# Tuning a minibinder against a RimI-like acetylase

The target is a ribosomal protein S18 acetylase RimI-like enzyme from Bacillota, and the binder is a 64-residue helical miniprotein. All structures and changes in binding described here are computed, not measured.

Target sequence: MKIRRIQEADLWTVAYIIRRNLDEVMAEQHSPAVIEKYKNQNTQEKLLKQMDWKEIYVVEDHSGIIATGAIASFGGQNKPRYSISNFFVKPELQHKGVGKLLMEHLLNEARKKNALTLHVPSSNNAVAFYEKMGFVTDKIQDDREDEITWLTMAMK

Starting design: FEEILRMPVYSVDSFSEKLARVLRKLSGEEKEELVRRLKEEFHPKFLGPVLENEKVIEALKEKN

Predicted starting complex, target first:
């Protein structure tokens, strides 16, 4: 398996992986309105725009792209805050170590960037995974409208 | 007001919607102060598209 930066040629496949996760995994625990909102935020066109401010990675094996995840700086110059977003593994390949491999890569990138904090928006089904990786639920930042549980890791 | 300045972010669209709702509740002077604070607290590559979002622009122009 290889981890690399996304290219424009990958956008359809990445958008498809995201839509599959929304329809096949997240829809079981989230309202249809929220699912539709996330689909509209992650079309090919929207993902192309996200490349301008996010570092988007893909995991590739012999079959093609099997997972995606991004890291981005969103904090001001004196407050280097980072977020992980669009973290998805193909539904049939979940729970087989692909997510852990990609998350470890993103954590390494955060350390290289001297991030002080790293934040991740979690769907209901993913919270346990992020907790295993060392993230802690941030109750102050919970988002009921978007049905997001925010988690945070202090980097050192 | 302070809550939006501390929010973690994942999406320009989602943050812009939330920001527009906060802005519509503010006086013109308060809007100017919030924009100044946003520029201090958020990365320009994220905030640039937020401030260009149509809902945010409309909320900044509203007078109540």
């Amino acid at each position: 398996m290889k981890i690399r930066r996304i290219q424009e040629a990958d956008l359809w496949t990445v958008a498809y992986i995201i839509r599959r996760n929304l329809d096949e995994v997240m829809a079981e625990q989230h309202s249809p309105a929220v699912i539709e909102k996330y689909k509209n935020q992650n079309t090919q066109e929207k993902l192309l725009k996200q490349m301008d401010w996010k570092e988007i990675y893909v995991v590739e094996d012999h079959s093609g792209i099997i997972a995606t995840g991004a890291i981005a700086s969103f904090g001001g110059q004196n407050k280097p805050r980072y977020s992980i977003s669009n973290f998805f593994v193909k539904p049939e390949l979940q729970h087989k170590g692909v997510g852990k491999l990609l998350m470890e890569h993103l954590l390494n990138e955060a350390r290289k960037k001297n991030a002080l904090t790293l934040h991740v928006p979690s769907s209901n089904n993913a919270v346990a995974f992020y907790e295993k990786m060392g993230f802690v639920t941030d109750k102050i930042q919970d988002d009921r409208e978007d049905e997001i549980t925010w988690l945070t890791m202090a980097m050192k | 007001f302070e809550e939006i300045l501390r929010m973690p972010v994942y999406s320009v669209d989602s943050f812009s919607e939330k920001l527009a709702r906060v802005l519509r509740k503010l006086s013109g002077e308060e809007k100017e102060e919030l924009v100044r604070r946003l520029k201090e607290e958020f990365h320009p590559k994220f905030l640039g598209p937020v401030l260009e979002n149509e809902k945010v622009i409309e909320a900044l122009k509203e007078k109540n």

In the starting design, a binder loop carrying Pro8, Val9 and Tyr10 lies against largely hydrophobic target residues, including Phe74, Pro121, Ile148 and Trp150. The helix that follows forms salt bridges with the target's Lys37, Lys46 and an acidic stretch of Asp143, Glu145 and Asp146. Further along, the binder's Phe42 and His43 meet target Phe74, while its Lys45 and Phe46 rest on target Trp53.

Each variant is made from the best design so far, the incumbent, and compared with it.

## 1. Tyr10Phe and Leu38Met

The predicted effect of Tyr10Phe with Leu38Met on binding is neutral, so neither is kept. Without its hydroxyl, residue 10 loses a hydrogen bond to target Asp146, but the ring keeps its packing and the backbone still bonds to target Lys54. The hydroxyl therefore looks dispensable. Binder residue 38 has no lasting target contact in either form.

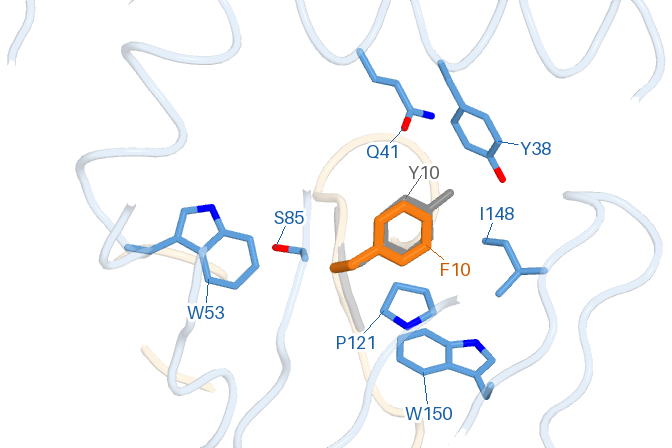
Tyr10Phe, with the old side chain gray, the new one orange, and target residues including Pro121, Ile148 and Trp150 blue. Throughout, dashed lines are the polar contacts of just the one model drawn; the text goes by what most predictions agree on, which may be fewer bonds.

## 2. Phe46Leu and Pro49Gln

Against the target, the form with Phe46Leu and Pro49Gln is predicted to perform far better than the incumbent, and it takes over. Where Phe46 touched only target Trp53, the branched leucine reaches both Trp53 and Phe74. Pro49 had no steady partner, whereas glutamine lies against the target's Lys49 and hydrogen-bonds to its backbone. Removing a proline may also relax the binder's helix. Either mutation, or both, could account for the gain.

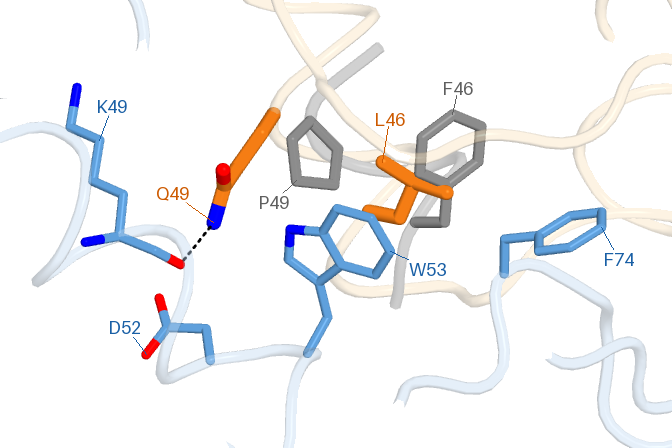
Phe46Leu and Pro49Gln beside target Lys49, Asp52, Trp53 and Phe74.

## 3. Val9Leu and Arg21Met

Scoring Val9Leu with Arg21Met suggests much poorer binding, and the pair is dropped. Leu9 keeps its contact with target Phe74 and adds Trp53, but uncharged Met21 gives up the salt bridge to target Glu145. The cost may come from that lost charge pair, from extra bulk in the loop, or from both.

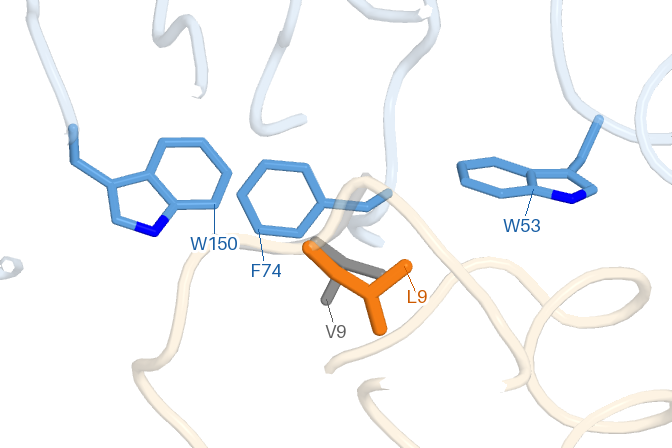
Val9Leu among target Trp53, Phe74 and Trp150.

## 4. Ser14Asn

The computed effect of Ser14Asn on binding is positive, making this the new incumbent. Serine hydrogen-bonded to target Asp146, and the longer asparagine reaches Asp143 as well. Nearby, binder Lys18 trades target Asp146 for Glu145, and binder Tyr10 gains a hydrogen bond to target Gln41. An amide that donates hydrogen bonds plausibly suits this acidic loop.

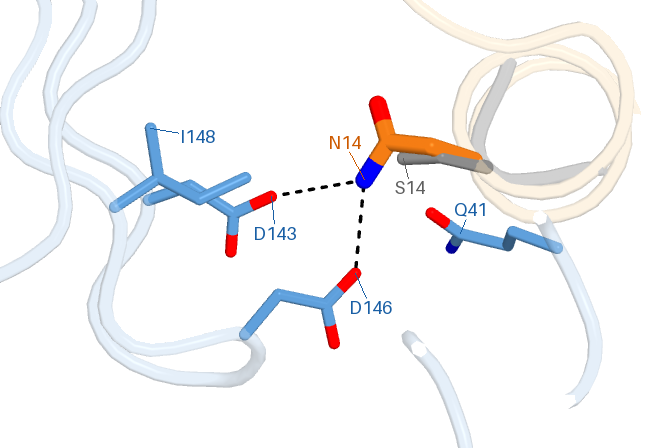
Ser14Asn with target Gln41, Asp143, Asp146 and Ile148.

## 5. Leu5Asn and Phe42Asp

The form with Leu5Asn and Phe42Asp is expected to perform far worse than the incumbent, which stays. Residue 5 bonds to target Arg81 through its backbone either way. Asp42, however, only grazes target Phe74, where phenylalanine packed against it. Putting a charge beside that aromatic ring is the likelier culprit, though it is not tested alone.

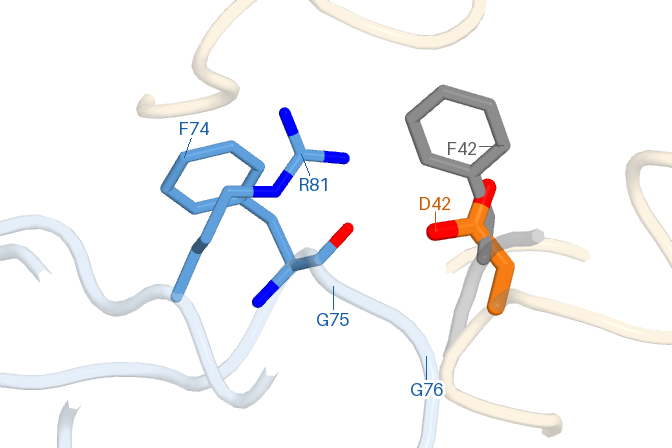
Phe42Asp near target Phe74, Gly75, Gly76 and Arg81.

## 6. Tyr10Leu and Phe42Leu

Modelling Tyr10Leu with Phe42Leu suggests poorer binding, so both are discarded. Leu10 still sits on target Pro121, Ile148 and Trp150, but loses the hydrogen bonds to Gln41 and Lys54. Its neighbour Val9 also loses its backbone bond to target Ser83, and Leu42 hardly reaches target Phe74. Hydrophobicity alone seems not to replace a ring at one or both positions.

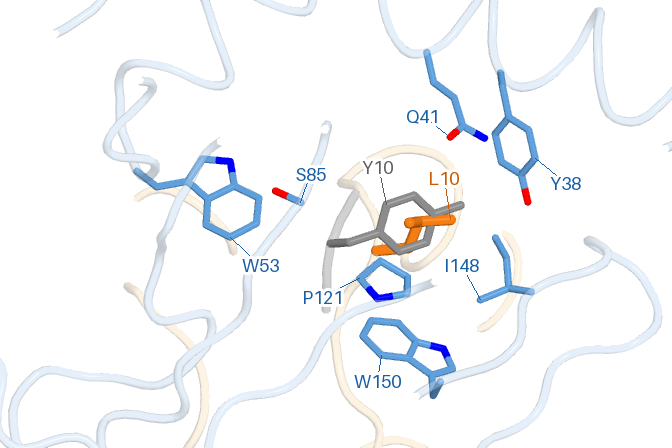
Tyr10Leu with target residues including Gln41, Pro121, Ile148 and Trp150.

## 7. Asp13Glu and His43Ser

Together, Asp13Glu and His43Ser have a neutral effect on predicted binding and are not kept. Glu13 preserves the salt bridge to target Lys46. Ser43 lets go of target Trp53 but bonds to the backbone of Ser73, and keeps the backbone pairing with Phe74 and Gly75. Binder Asn14 loses its bond to target Asp143, so that bond may not be essential.

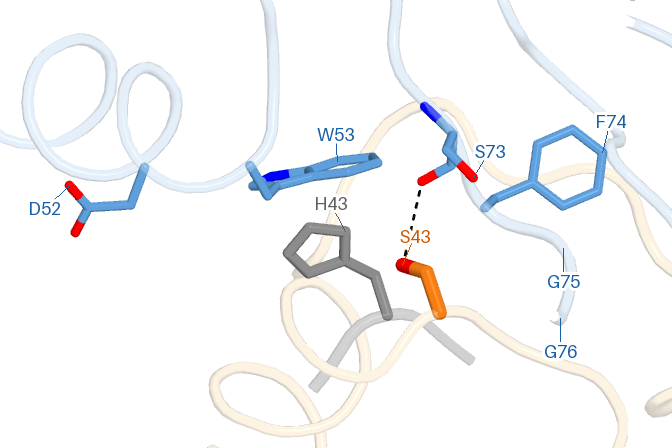
His43Ser beside target Trp53, Ser73, Phe74 and Gly75.

## 8. Phe1Met

The Phe1Met form is predicted to perform better than the incumbent and replaces it. Neither side chain stays in touch with the target, and the only change elsewhere is a lost salt bridge between binder Lys18 and target Glu145. The contacts do not explain this gain.

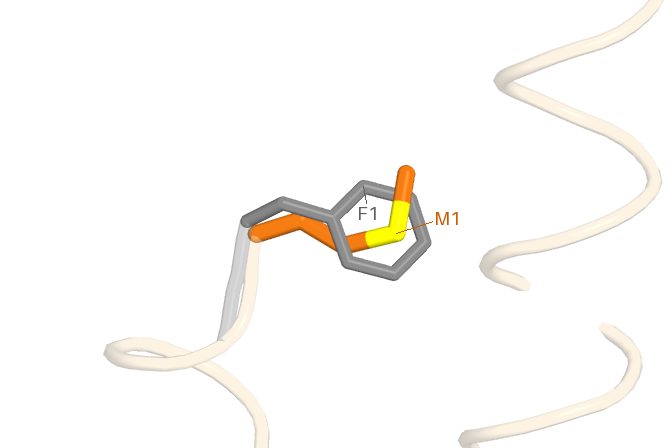
Phe1Met, with no target residue close enough to be drawn.

## 9. His43Ala

Scoring His43Ala suggests essentially unchanged binding, and histidine stays. Alanine touches target Ser73 instead of Trp53, while its backbone still pairs with Phe74 and Gly75. Main-chain hydrogen bonds need no particular side chain, which probably explains the tolerance.

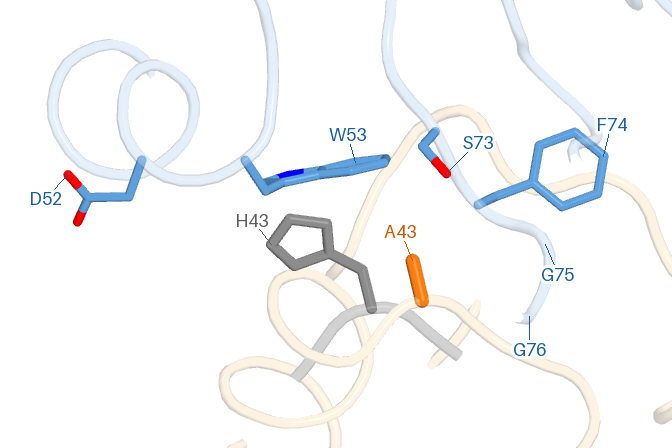
His43Ala beside target Trp53, Ser73, Phe74 and Gly75.

## 10. Lys45Asn

The modelled effect of Lys45Asn on binding is neutral, so the incumbent holds. Lysine lay against target Asp52 without forming a salt bridge. Asparagine keeps that contact and adds a hydrogen bond to the aspartate's backbone, with no evident benefit.

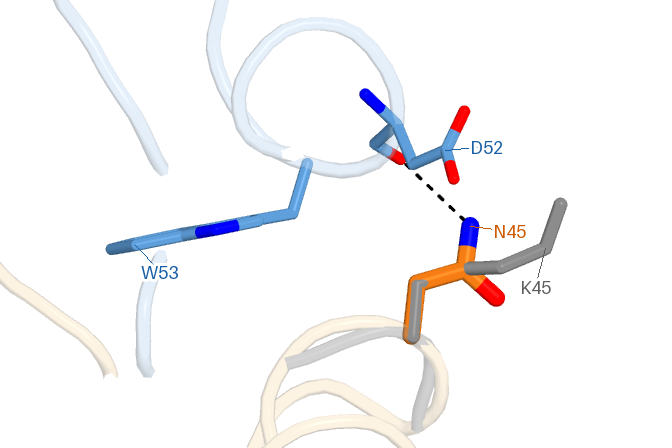
Lys45Asn next to target Asp52 and Trp53.

## 11. Met7Ser

In the predictions, the Met7Ser form performs on a par with the incumbent and is set aside. Both residues merely brush target Phe74, Arg81 and Gln141, so shortening the side chain probably sacrifices little.

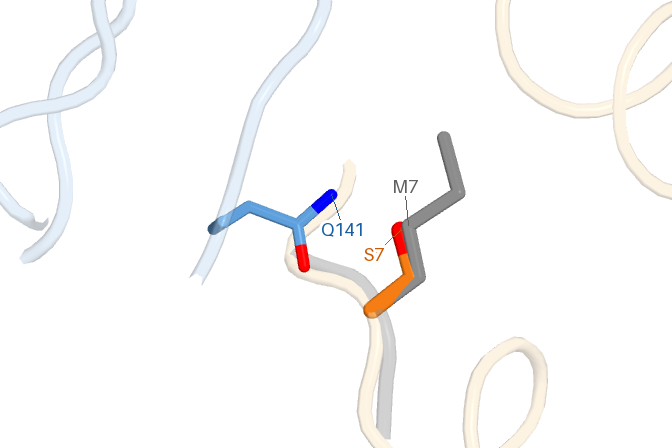
Met7Ser near target Gln141.

## 12. His43Ser

Modelling His43Ser alone suggests about the same binding, and it is not adopted. Serine again exchanges contact with target Trp53 for a bond to the backbone of Ser73. As with alanine, the pairing with target Phe74 and Gly75 survives, supporting a mainly backbone role for this position.

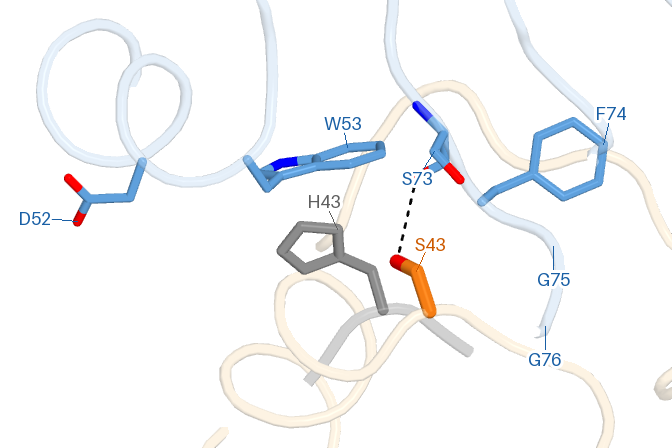
His43Ser with target Trp53 and Ser73 through Gly76.

## 13. Pro8His

The predicted effect of Pro8His on binding is negative, so proline remains. Histidine touches the same target residues, Phe74, His119, Gln141 and Trp150, and even adds a backbone hydrogen bond to Gln141. The contacts give no clear reason for the decline, though a larger polar ring may fit this site awkwardly.

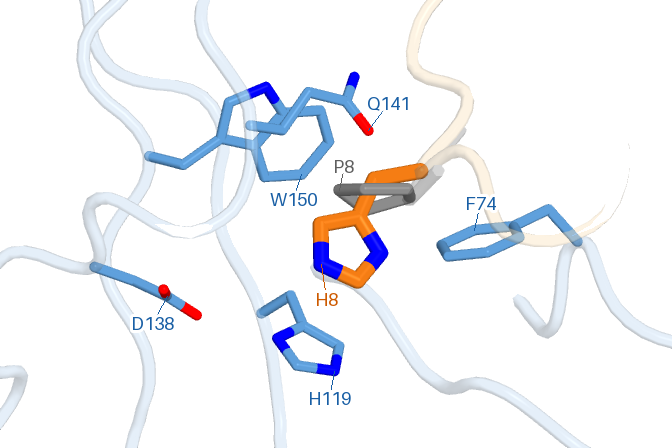
Pro8His among target Phe74, His119, Gln141 and Trp150.

## 14. Glu40Tyr

The Glu40Tyr form is expected to perform about as well as the incumbent, which is retained. Glutamate and tyrosine both just skim target Gly76, so the new ring apparently finds nothing to settle against.

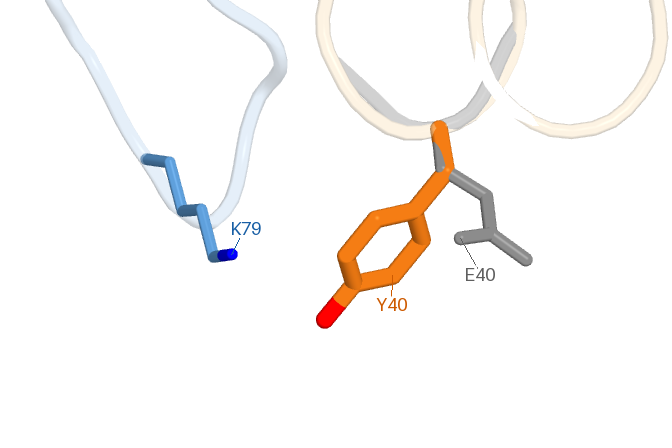
Glu40Tyr near target Lys79.

## 15. Glu17Asp

Scoring Glu17Asp suggests no real change in binding, and glutamate stays. The shorter aspartate loses the salt bridge to target Lys37, but also withdraws from the negative charges of target Glu145 and Asp146. Lost attraction and relieved repulsion may cancel.

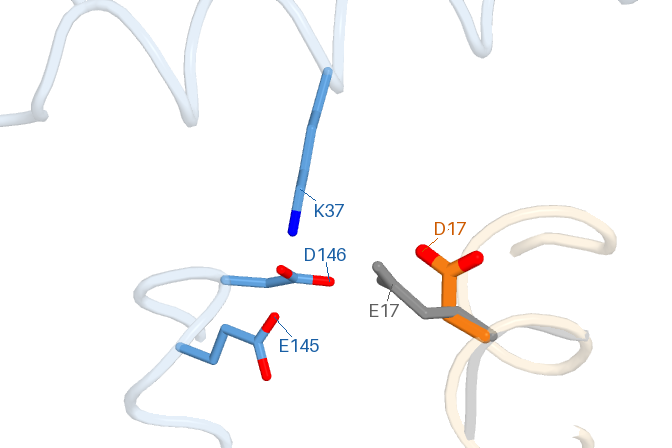
Glu17Asp with target Lys37, Glu145 and Asp146.

## 16. Val9Phe and Tyr10Gln

The computed effect of Val9Phe with Tyr10Gln on binding is strongly negative, and both are dropped. Phe9 adds contact with target Trp53, and Gln10 keeps tyrosine's packing partners. Yet the loop's backbone bonds to target Ser83 and Lys54 disappear, as they did in variant 6. Extra bulk at position 9, the missing ring at 10, or both may unseat the loop.

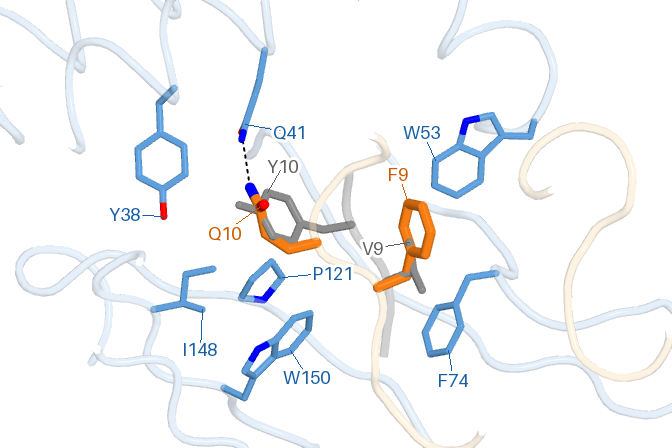
Val9Phe and Tyr10Gln with target residues including Trp53, Phe74, Ile148 and Trp150.

## 17. Pro8Ala

The Pro8Ala form is predicted to perform on a par with the incumbent and is not kept. Alanine still rests on target Phe74, His119 and Trp150, and its backbone bonds to Gln141. Set beside Pro8His, this suggests that small size matters more here than proline's rigidity.

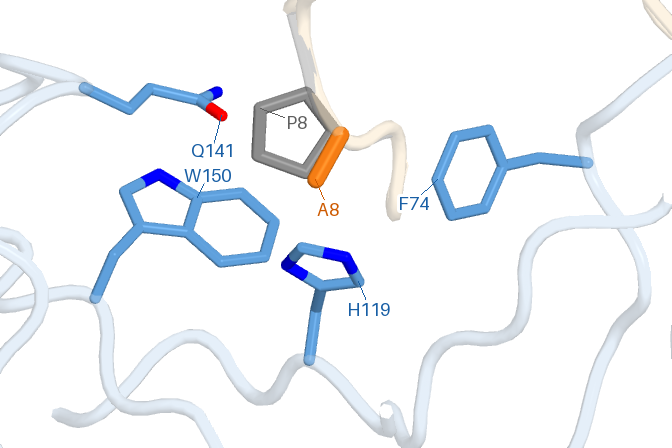
Pro8Ala among target Phe74, His119, Gln141 and Trp150.

## 18. Glu40Asn

Modelling Glu40Asn suggests unchanged binding, leaving the incumbent in place. Like glutamate and tyrosine, asparagine makes only glancing contact with target Gly76, consistent with a permissive position at the rim.

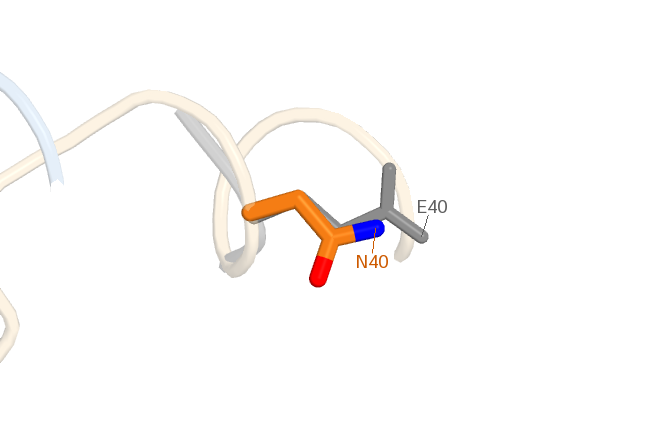
Glu40Asn, with no target residue near enough to show.

## What this target wants

The best design carries Phe1Met, Ser14Asn, Phe46Leu and Pro49Gln. It is predicted to bind far better than the start, with a confidently modelled interface.

Final design: MEEILRMPVYSVDNFSEKLARVLRKLSGEEKEELVRRLKEEFHPKLLGQVLENEKVIEALKEKN

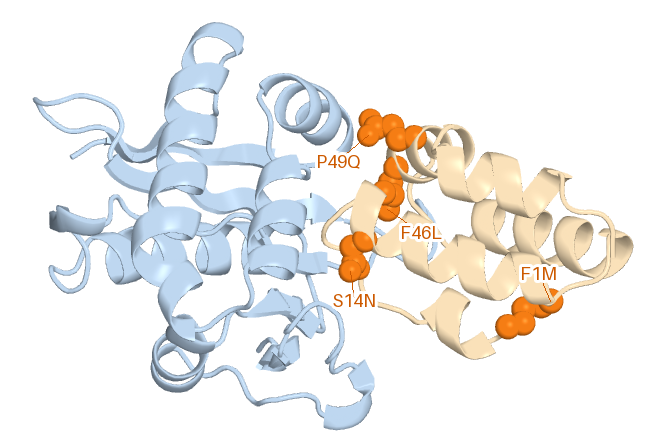
The final complex, with the target pale blue, the binder pale orange and the side chains that differ from the start as orange spheres.

The predictions favor hydrophobic cover over target Trp53 and Phe74, supplied by binder Val9, Val12, Phe42 and Leu46. The largest gain comes from Leu46 together with Gln49, whose amide bonds to target Lys49 and Asp52 in the final model. Near target Trp150, they favor a small residue at binder position 8 and probably an aromatic ring at 10, with the loop's backbone bonded to target Ser83 and Lys54.

Facing the target's acidic loop, the favored binder has Asn14 as a hydrogen-bond donor, alongside the positive Lys18 and Arg21. Met1 is also favored, for no visible reason. Binder position 43 seems to work through its backbone, while 7, 13, 17, 40 and 45 tolerate the replacements tried.

The predictions argue against histidine at binder position 8. On the less certain evidence of paired mutations, they also discourage enlarging Val9, removing the ring at 10 or 42, and neutralizing Arg21.